The target is a Roadblock/LAMTOR2 domain-containing protein from Caldisericota.

Target sequence: MEEFEQIIKYFAENIEGLIFAGLVGRDGLPISIIAKENLEKAESSAEIAEVYNSVQRTVKALQLGNLEELFFSTEKMGIFVVTVSENYFIALGMKNPANIGRARLETRRMIPKIKEMIK

Starting nanobody, numbered sequentially: QVQLAETGGGLVQPGGARTLSCAASESISSFNFLGWYRQAPGKPRELVAEIMSGGLKFYGDSLKGRFTISRDNAANTVNLQMNNLAPEDTALYYCNAERISGDEGYEYWGQGTQVTVSS

Predicted complex (target, then binder):
């Protein structure tokens, strides 16, 4: 809803180099997504959800509990993903070099607020 | 060091209204988050209201509609308007500010101001 969009806009204003930010369901459907570049939002959400779900399956198979966060870096951007709830996660794409510390701090601060919004 | 000073507490009748004000020793525009929390005896501290840089507001459960947070840049204060007060609103009310610099957050608290709603 509109509140989720404002949180995502906050990330865009406060995380340097942000290319995209989204609150995404594990089914690959975005609740809210903002991209600064010409990015196919629905397809990108689905692809990131597949990565999240694959890593979560591995975490479960190894009996490590639940996935909390993951990060992967590419030639063009770093992608930071953090669990919000059983069914939702935040995904951030940042220009290299990605400030993972800032991304972690900003997302961690918003998780309790987002949890209240989706219950 | 940043200093926050709350004013406006006191005794109030049920159904009454009161405005709390928090003055900061630095420009309130320098903070990423400004807010009010409260703690009743025997209860944990809870969020009352928060305003982000950019203007997005969050309210604690059941307080939306009765309480309104705002910034007054001219007075350099963050204010909490409380309406239709009830005995359960009796608590020590704290001003809170957070500044995020790079990948570190800095949090500041006031001493608190007591609001007592007669039963």
């Amino acid at each position: 809803m509109e509140e989720f969009e404002q949180i995502i806009k906050y990330f865009a204003e406060n995380i340097e180099g942000l290319i995209f930010a989204g609150l995404v369901g594990r089914d690959g459907l975005p609740i809210s997504i903002i991209a600064k570049e010409n990015l196919e939002k629905a397809e990108s959400s689905a692809e990131i959800a597949e990565v999240y779900n694959s890593v979560q399956r591995t975490v479960k198979a190894l009996q490590l509990g639940n996935l909390e966060e993951l990060f992967f870096s590419t030639e063009k951007m770093g992608i930071f993903v953090v669990t919000v709830s059983e069914n939702y996660f935040i995904a951030l794409g940042m220009k290299n070099p990605a400030n993972i510390g800032r991304a972690r701090l900003e997302t961690r601060r918003m998780i309790p607020k987002i949890k209240e919004m989706i219950k | 060091q940043v200093q926050l000073a709350e004013t406006g507490g006191g005794l109030v009748q049920p159904g009454g209204a009161r405005t709390l004000s928090c003055a900061a020793s630095e420009s309130i525009s320098s903070f990423n988050f400004l807010g009010w929390y409260r703690q009743a005896p025997g209860k944990p501290r809870e969020l009352v209201a928060e305003i982000m840089s950019g203007g997005l507001k969050f309210y604690g459960d059941s307080l939306k509609g009765r309480f309104t947070i705002s910034r007054d840049n001219a007075a350099n204060t963050v204010n909490l308007q409380m309406n239709n007060l009830a005995p359960e609103d009796t608590a020590l009310y704290y001003c809170n500010a957070e500044r995020i610099s790079g990948d570190e957050g800095y949090e500041y608290w006031g001493q608190g101001t007591q609001v007592t709603v007669s039963s």

Every structure and every effect on binding described here is a computational prediction, not a measurement.

The first candidate carries G54T, in CDR2 of the nanobody, where Gly54 makes no consistent contact with the target. Predicted affinity is essentially unchanged, and the starting design remains the baseline. The threonine does reach the target's Tyr10, but in this setting the added contact brings no clear benefit.

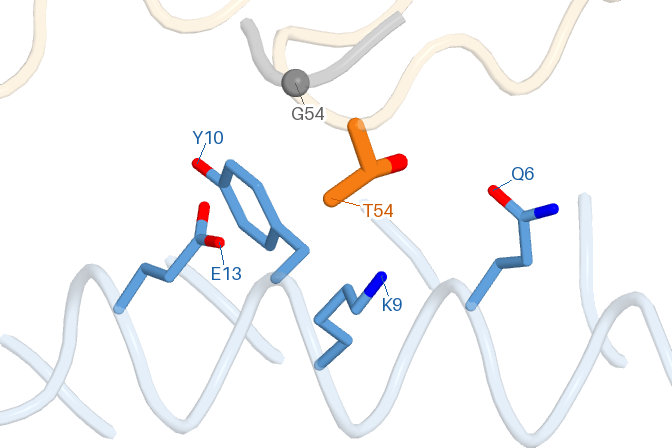
G54T near Gln6, Lys9, Tyr10 and Glu13, with the old residue in gray, the new one in orange and the target's residues in blue. Throughout, dashed lines are the polar contacts of just the one model drawn; the text follows the consensus of the predictions, so the two can differ.

F33M changes a CDR1 residue whose ring lies against Tyr10, Arg109 and Met110 of the target. Predicted affinity decreases, and the complex can no longer be modelled with confidence. Methionine is still hydrophobic, so the likely loss is the broad, rigid aromatic face, which a flexible chain imitates poorly.

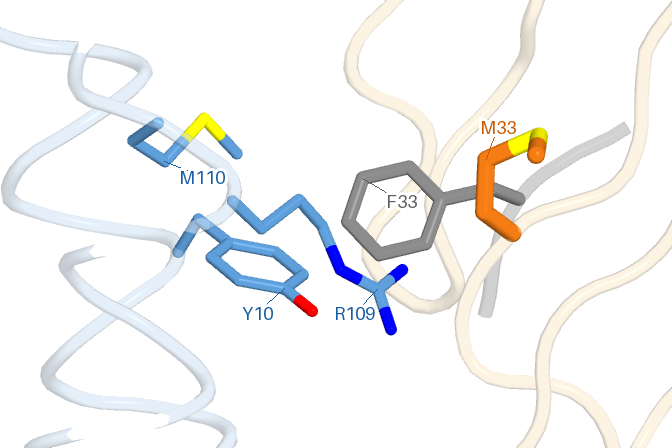
F33M with the target's Tyr10, Arg109 and Met110.

Back in CDR2, L56S replaces a leucine that rests against the target's Gln6. The result is a decrease in predicted affinity. No reliable binding geometry emerges, but serine is short and polar, and presumably cannot cover the helix surface that leucine does.

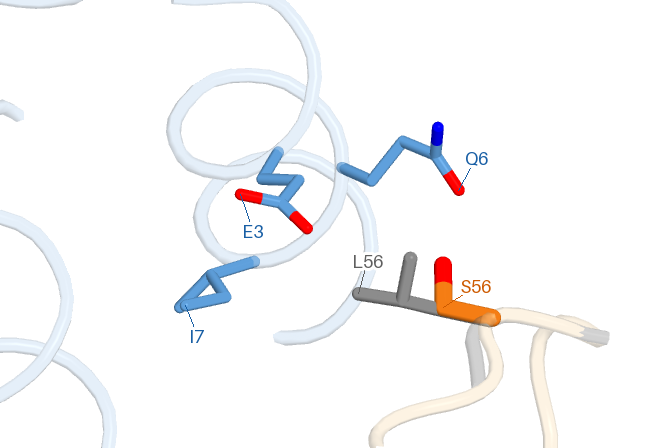
L56S overlaid on the baseline's pose, beside the target's Glu3, Gln6 and Ile7.

F33D puts an acid in place of the ring that contacts the target's Tyr10, Arg109 and Met110. Predicted affinity decreases, leaving the nanobody's placement uncertain. A carboxylate might seem a good partner for Arg109, but the nanobody's Glu50 and Glu98 already pair with that arginine. Aspartate probably gives up nonpolar contact while crowding in more negative charge.

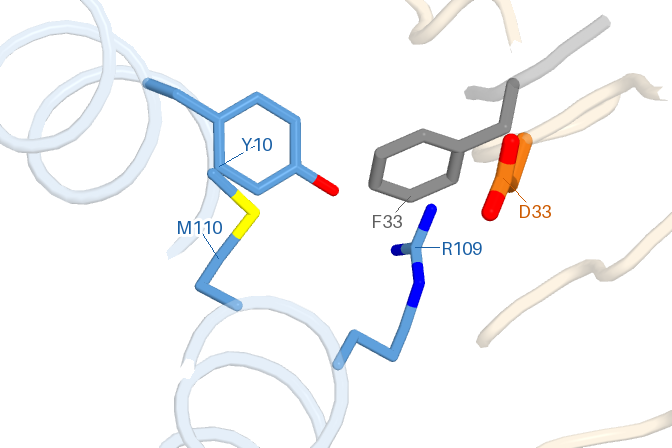
F33D with the target's Tyr10, Arg109 and Met110.

The next substitution, F58H, falls on a CDR2 phenylalanine that leans on the target's Lys113 and Met117. This candidate shows a decrease in predicted affinity and has no dependable pose. Histidine keeps a ring, but a smaller and more polar one, which likely suits methionine and the hydrocarbon stem of lysine less well.

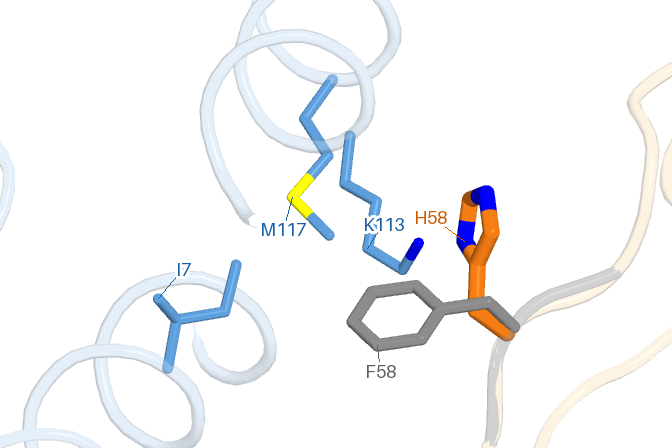
F58H superimposed on the baseline's pose, with the target's Ile7, Lys113 and Met117.

L56N exchanges the leucine on the target's Gln6 for an amide of similar size. Predicted affinity decreases, and the model does not settle on a convincing arrangement. Asparagine could in principle hydrogen bond to glutamine, so this result, together with the serine one, suggests that leucine's nonpolar character matters here.

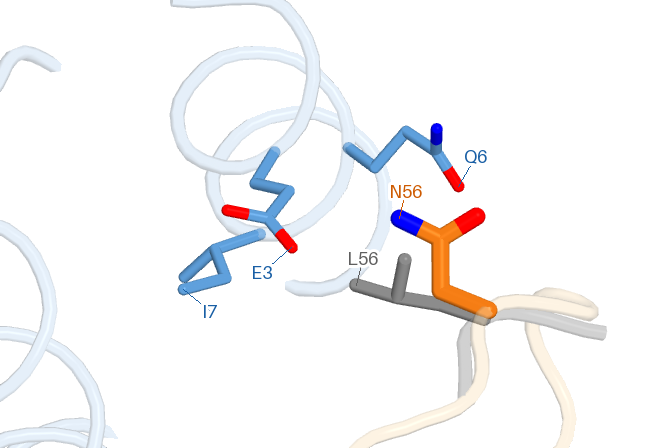
L56N placed on the baseline's pose, near the target's Glu3, Gln6 and Ile7.

With M52I the change is to a CDR2 methionine that touches the target's Tyr10 and Met110. Predicted affinity increases, and this candidate becomes the baseline. Ile52 contacts the same two residues, so the gain does not come from a new partner. A compact, beta-branched side chain has fewer conformations than methionine and may fill the space at a smaller cost in flexibility.

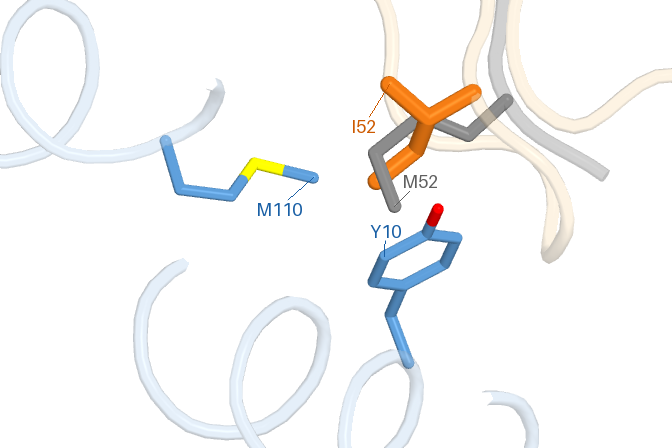
M52I with the target's Tyr10 and Met110.

I52N then swaps that isoleucine, against the target's Tyr10 and Met110, for a polar residue. Here predicted affinity decreases sharply, with no trustworthy model of the complex. An amide set against these largely nonpolar side chains would probably shed water without finding hydrogen bonds to make up for it.

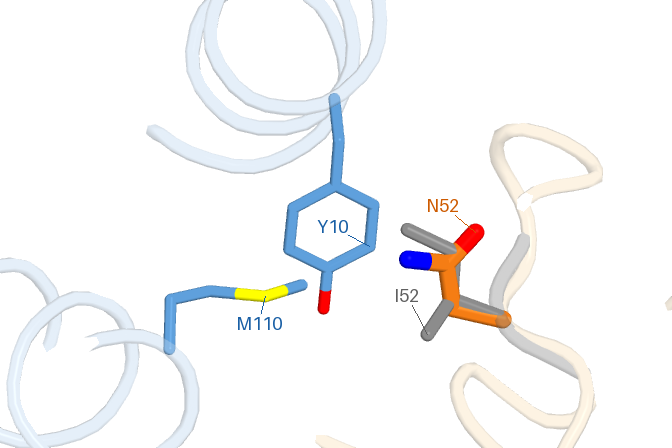
I52N overlaid on the baseline's pose, with the target's Tyr10 and Met110.

In CDR3, D103Y replaces an aspartate that sits against the target's Gly101 and Arg102. A large decrease in predicted affinity follows, and the binding mode becomes unclear. Tyrosine may be too bulky so close to the helix backbone. It also removes a negative charge near Arg102, although the aspartate is not modelled as forming a salt bridge.

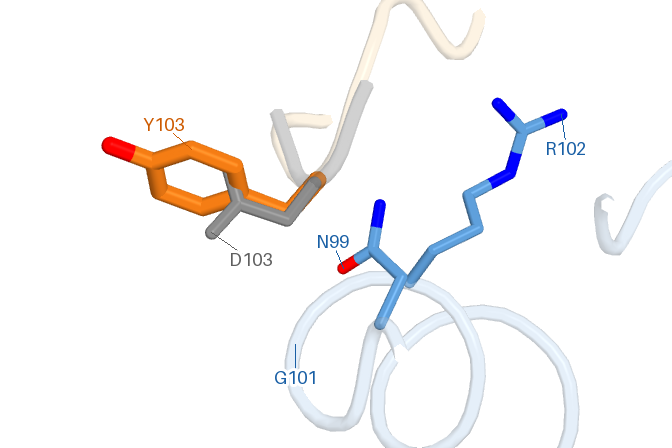
D103Y with the target's Asn99, Gly101 and Arg102.

S53G removes the side chain of a CDR2 serine that only grazes the target's Tyr10 and Asn14. Predicted affinity decreases steeply, and the nanobody cannot be placed with any assurance. Such light contacts do not explain so large an effect. Glycine may loosen the loop that positions the nanobody's Ile52 and Leu56.

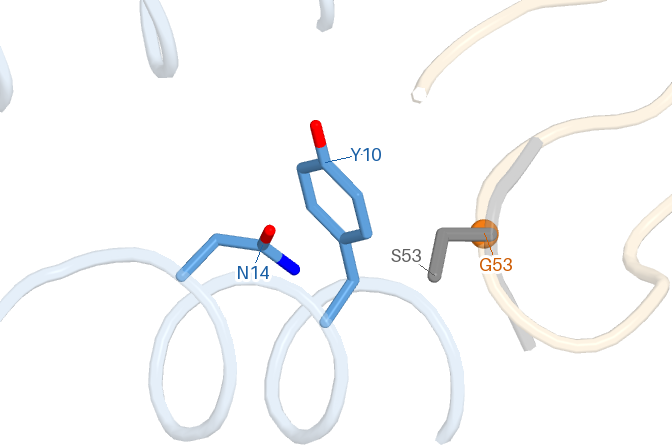
S53G with the target's Tyr10 and Asn14.

E50P alters the CDR2 glutamate that forms salt bridges with both Arg109 and Lys113 of the target. The decrease in predicted affinity is large, and the modelled pose is unreliable. Proline can make neither salt bridge, and it also lacks a backbone NH and could distort the strand leading into the loop. This candidate cannot separate lost charge from disturbed structure.

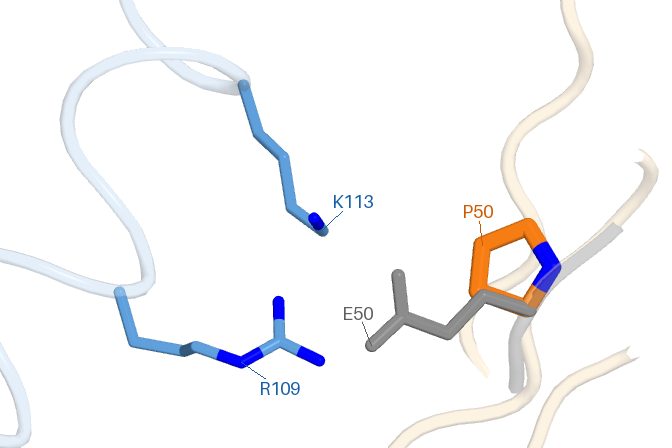
E50P superimposed on the baseline's pose, with the target's Arg109 and Lys113.

I52F introduces an aromatic ring where isoleucine meets the target's Tyr10 and Met110. Predicted affinity decreases markedly, without a well-defined complex to inspect. Since methionine is tolerated, isoleucine is preferred and asparagine is not, the site appears to need an aliphatic group of moderate size. A rigid ring probably does not fit.

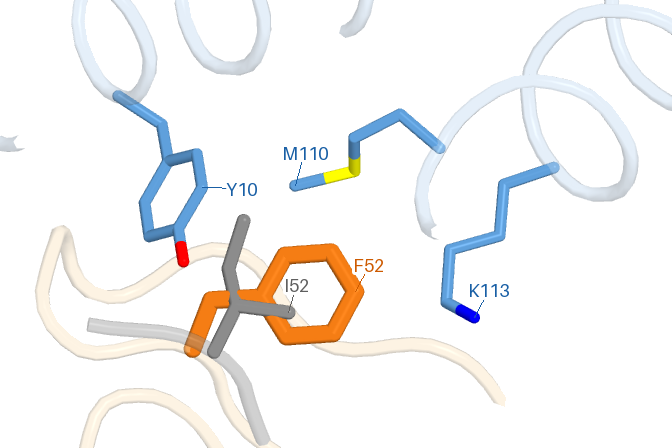
I52F with the target's Tyr10, Met110 and Lys113.

G54T is now made on the baseline containing Ile52, again replacing a glycine with no lasting target contact. Predicted affinity increases greatly, and the baseline becomes M52I/G54T. Thr54 lies against the target's Tyr10, just as it does in the earlier candidate, so the contacts alone do not account for the difference. One possibility is that Ile52 seats the loop so that the threonine contact becomes useful. A substitution that is neutral in one background can evidently count in another.

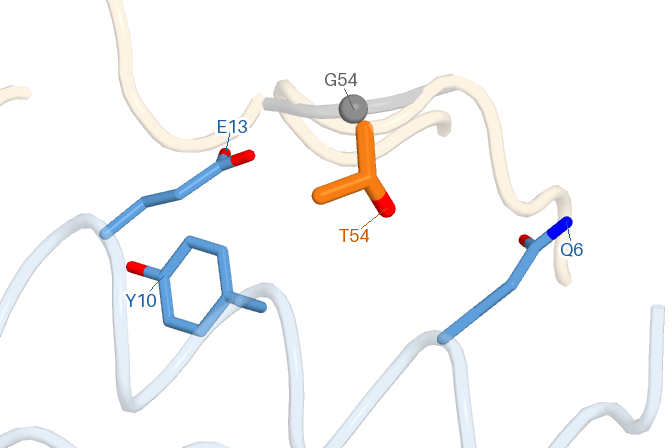
G54T with the target's Gln6, Tyr10 and Glu13.

F33E tests a longer acid than aspartate in place of the phenylalanine on the target's Tyr10, Arg109 and Met110. This brings a large decrease in predicted affinity, and no credible pose is found. The extra reach toward the target's basic residues does not seem to compensate for the missing ring, in line with the methionine and aspartate results.

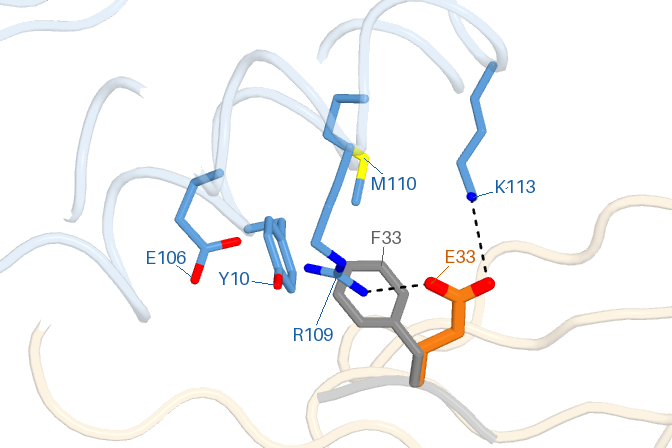
F33E with the target's Tyr10, Glu106, Arg109, Met110 and Lys113.

F33W substitutes an indole for the same phenyl ring, the one contacting the target's Tyr10, Arg109 and Met110. Predicted affinity increases substantially, making M52I/G54T/F33W the baseline. Trp33 keeps Arg109 and Met110 and gains Lys113, while giving up Tyr10. The nanobody's Ile52 also loses its contact with Met110. The wider aromatic surface likely covers the methionine and the long stems of the two basic residues more effectively, perhaps with some cation–π attraction. Of the side chains tried here, only the aromatic ones support a well-defined complex.

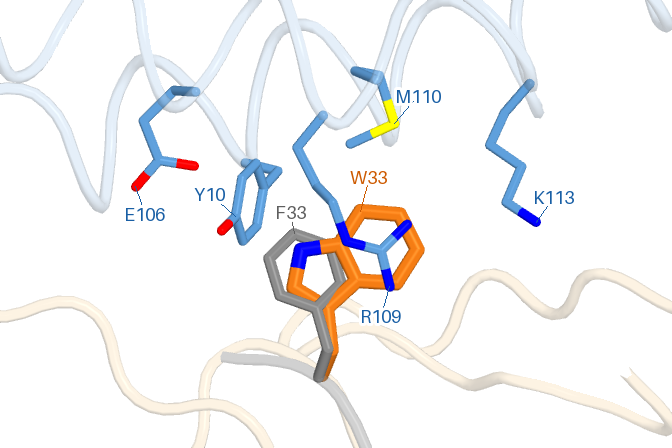
F33W with the target's Tyr10, Glu106, Arg109, Met110 and Lys113.

L56T changes a leucine that, in this baseline, spans the target's Glu3, Gln6 and Ile7. Predicted affinity decreases considerably, so the leucine stays. Thr56 touches only Glu3, having lost Gln6 and Ile7. As with serine and asparagine, a more polar side chain seems unable to provide the nonpolar coverage needed along this helix.

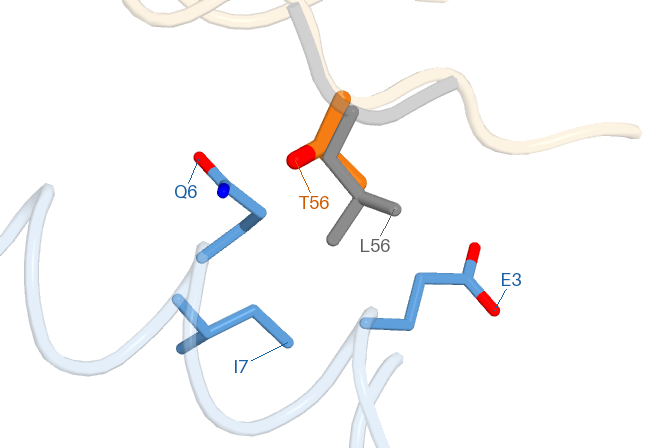
L56T with the target's Glu3, Gln6 and Ile7.

The best design overall is F33W/M52I/G54T. Its predicted affinity is far higher than that of the starting nanobody, and its interface is modelled with confidence.

Final sequence: QVQLAETGGGLVQPGGARTLSCAASESISSFNWLGWYRQAPGKPRELVAEIISTGLKFYGDSLKGRFTISRDNAANTVNLQMNNLAPEDTALYYCNAERISGDEGYEYWGQGTQVTVSS

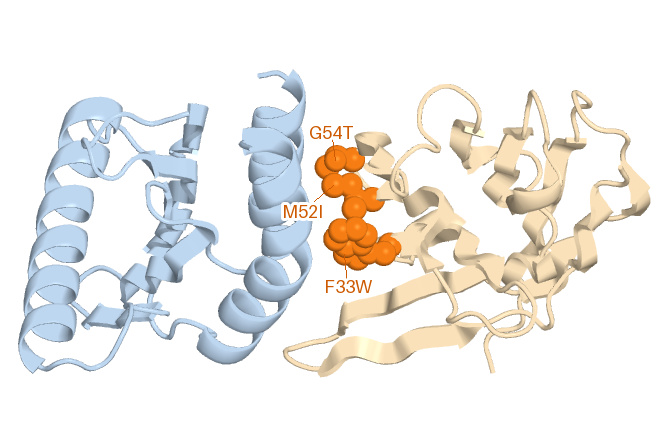
The whole final complex, with the target in pale blue, the nanobody in pale orange and the side chains that differ from the start as orange spheres.

The predictions favor a binder that covers the target's helical surface around Tyr10 and Met110 with well-fitted nonpolar groups and meets the neighboring basic residues with acids. At nanobody position 33 they favor a large aromatic, with tryptophan best among those tried, lying on the target's Arg109, Met110 and Lys113. Position 52 calls for a compact aliphatic residue against Tyr10, preferably isoleucine. With that in place, threonine at 54 is favored, and in the final model it touches both Lys9 and Tyr10. Leu56 should keep its reach across the target's Glu3, Gln6 and Ile7, and Phe58 its nonpolar ring against Lys113.

Among the polar positions, the predictions favor keeping Glu50, paired with the target's Arg109 and Lys113, along with Ser53 and Asp103, although each is tested with only one replacement. Other nanobody residues contribute modelled contacts but are never varied. Asn32 hydrogen bonds to Tyr10 and Asn14, Glu98 forms a salt bridge with Arg109, Ile100 rests on Arg102 and Leu105, and Gly102 makes a backbone hydrogen bond to Arg102. The framework's Asp61 remains near the target's like-charged Glu116, with unknown effect.

The predictions argue against acids or methionine at 33, an amide or a ring at 52, small polar residues at 56 and histidine at 58. They likewise disfavor proline at 50, glycine at 53 and tyrosine at 103.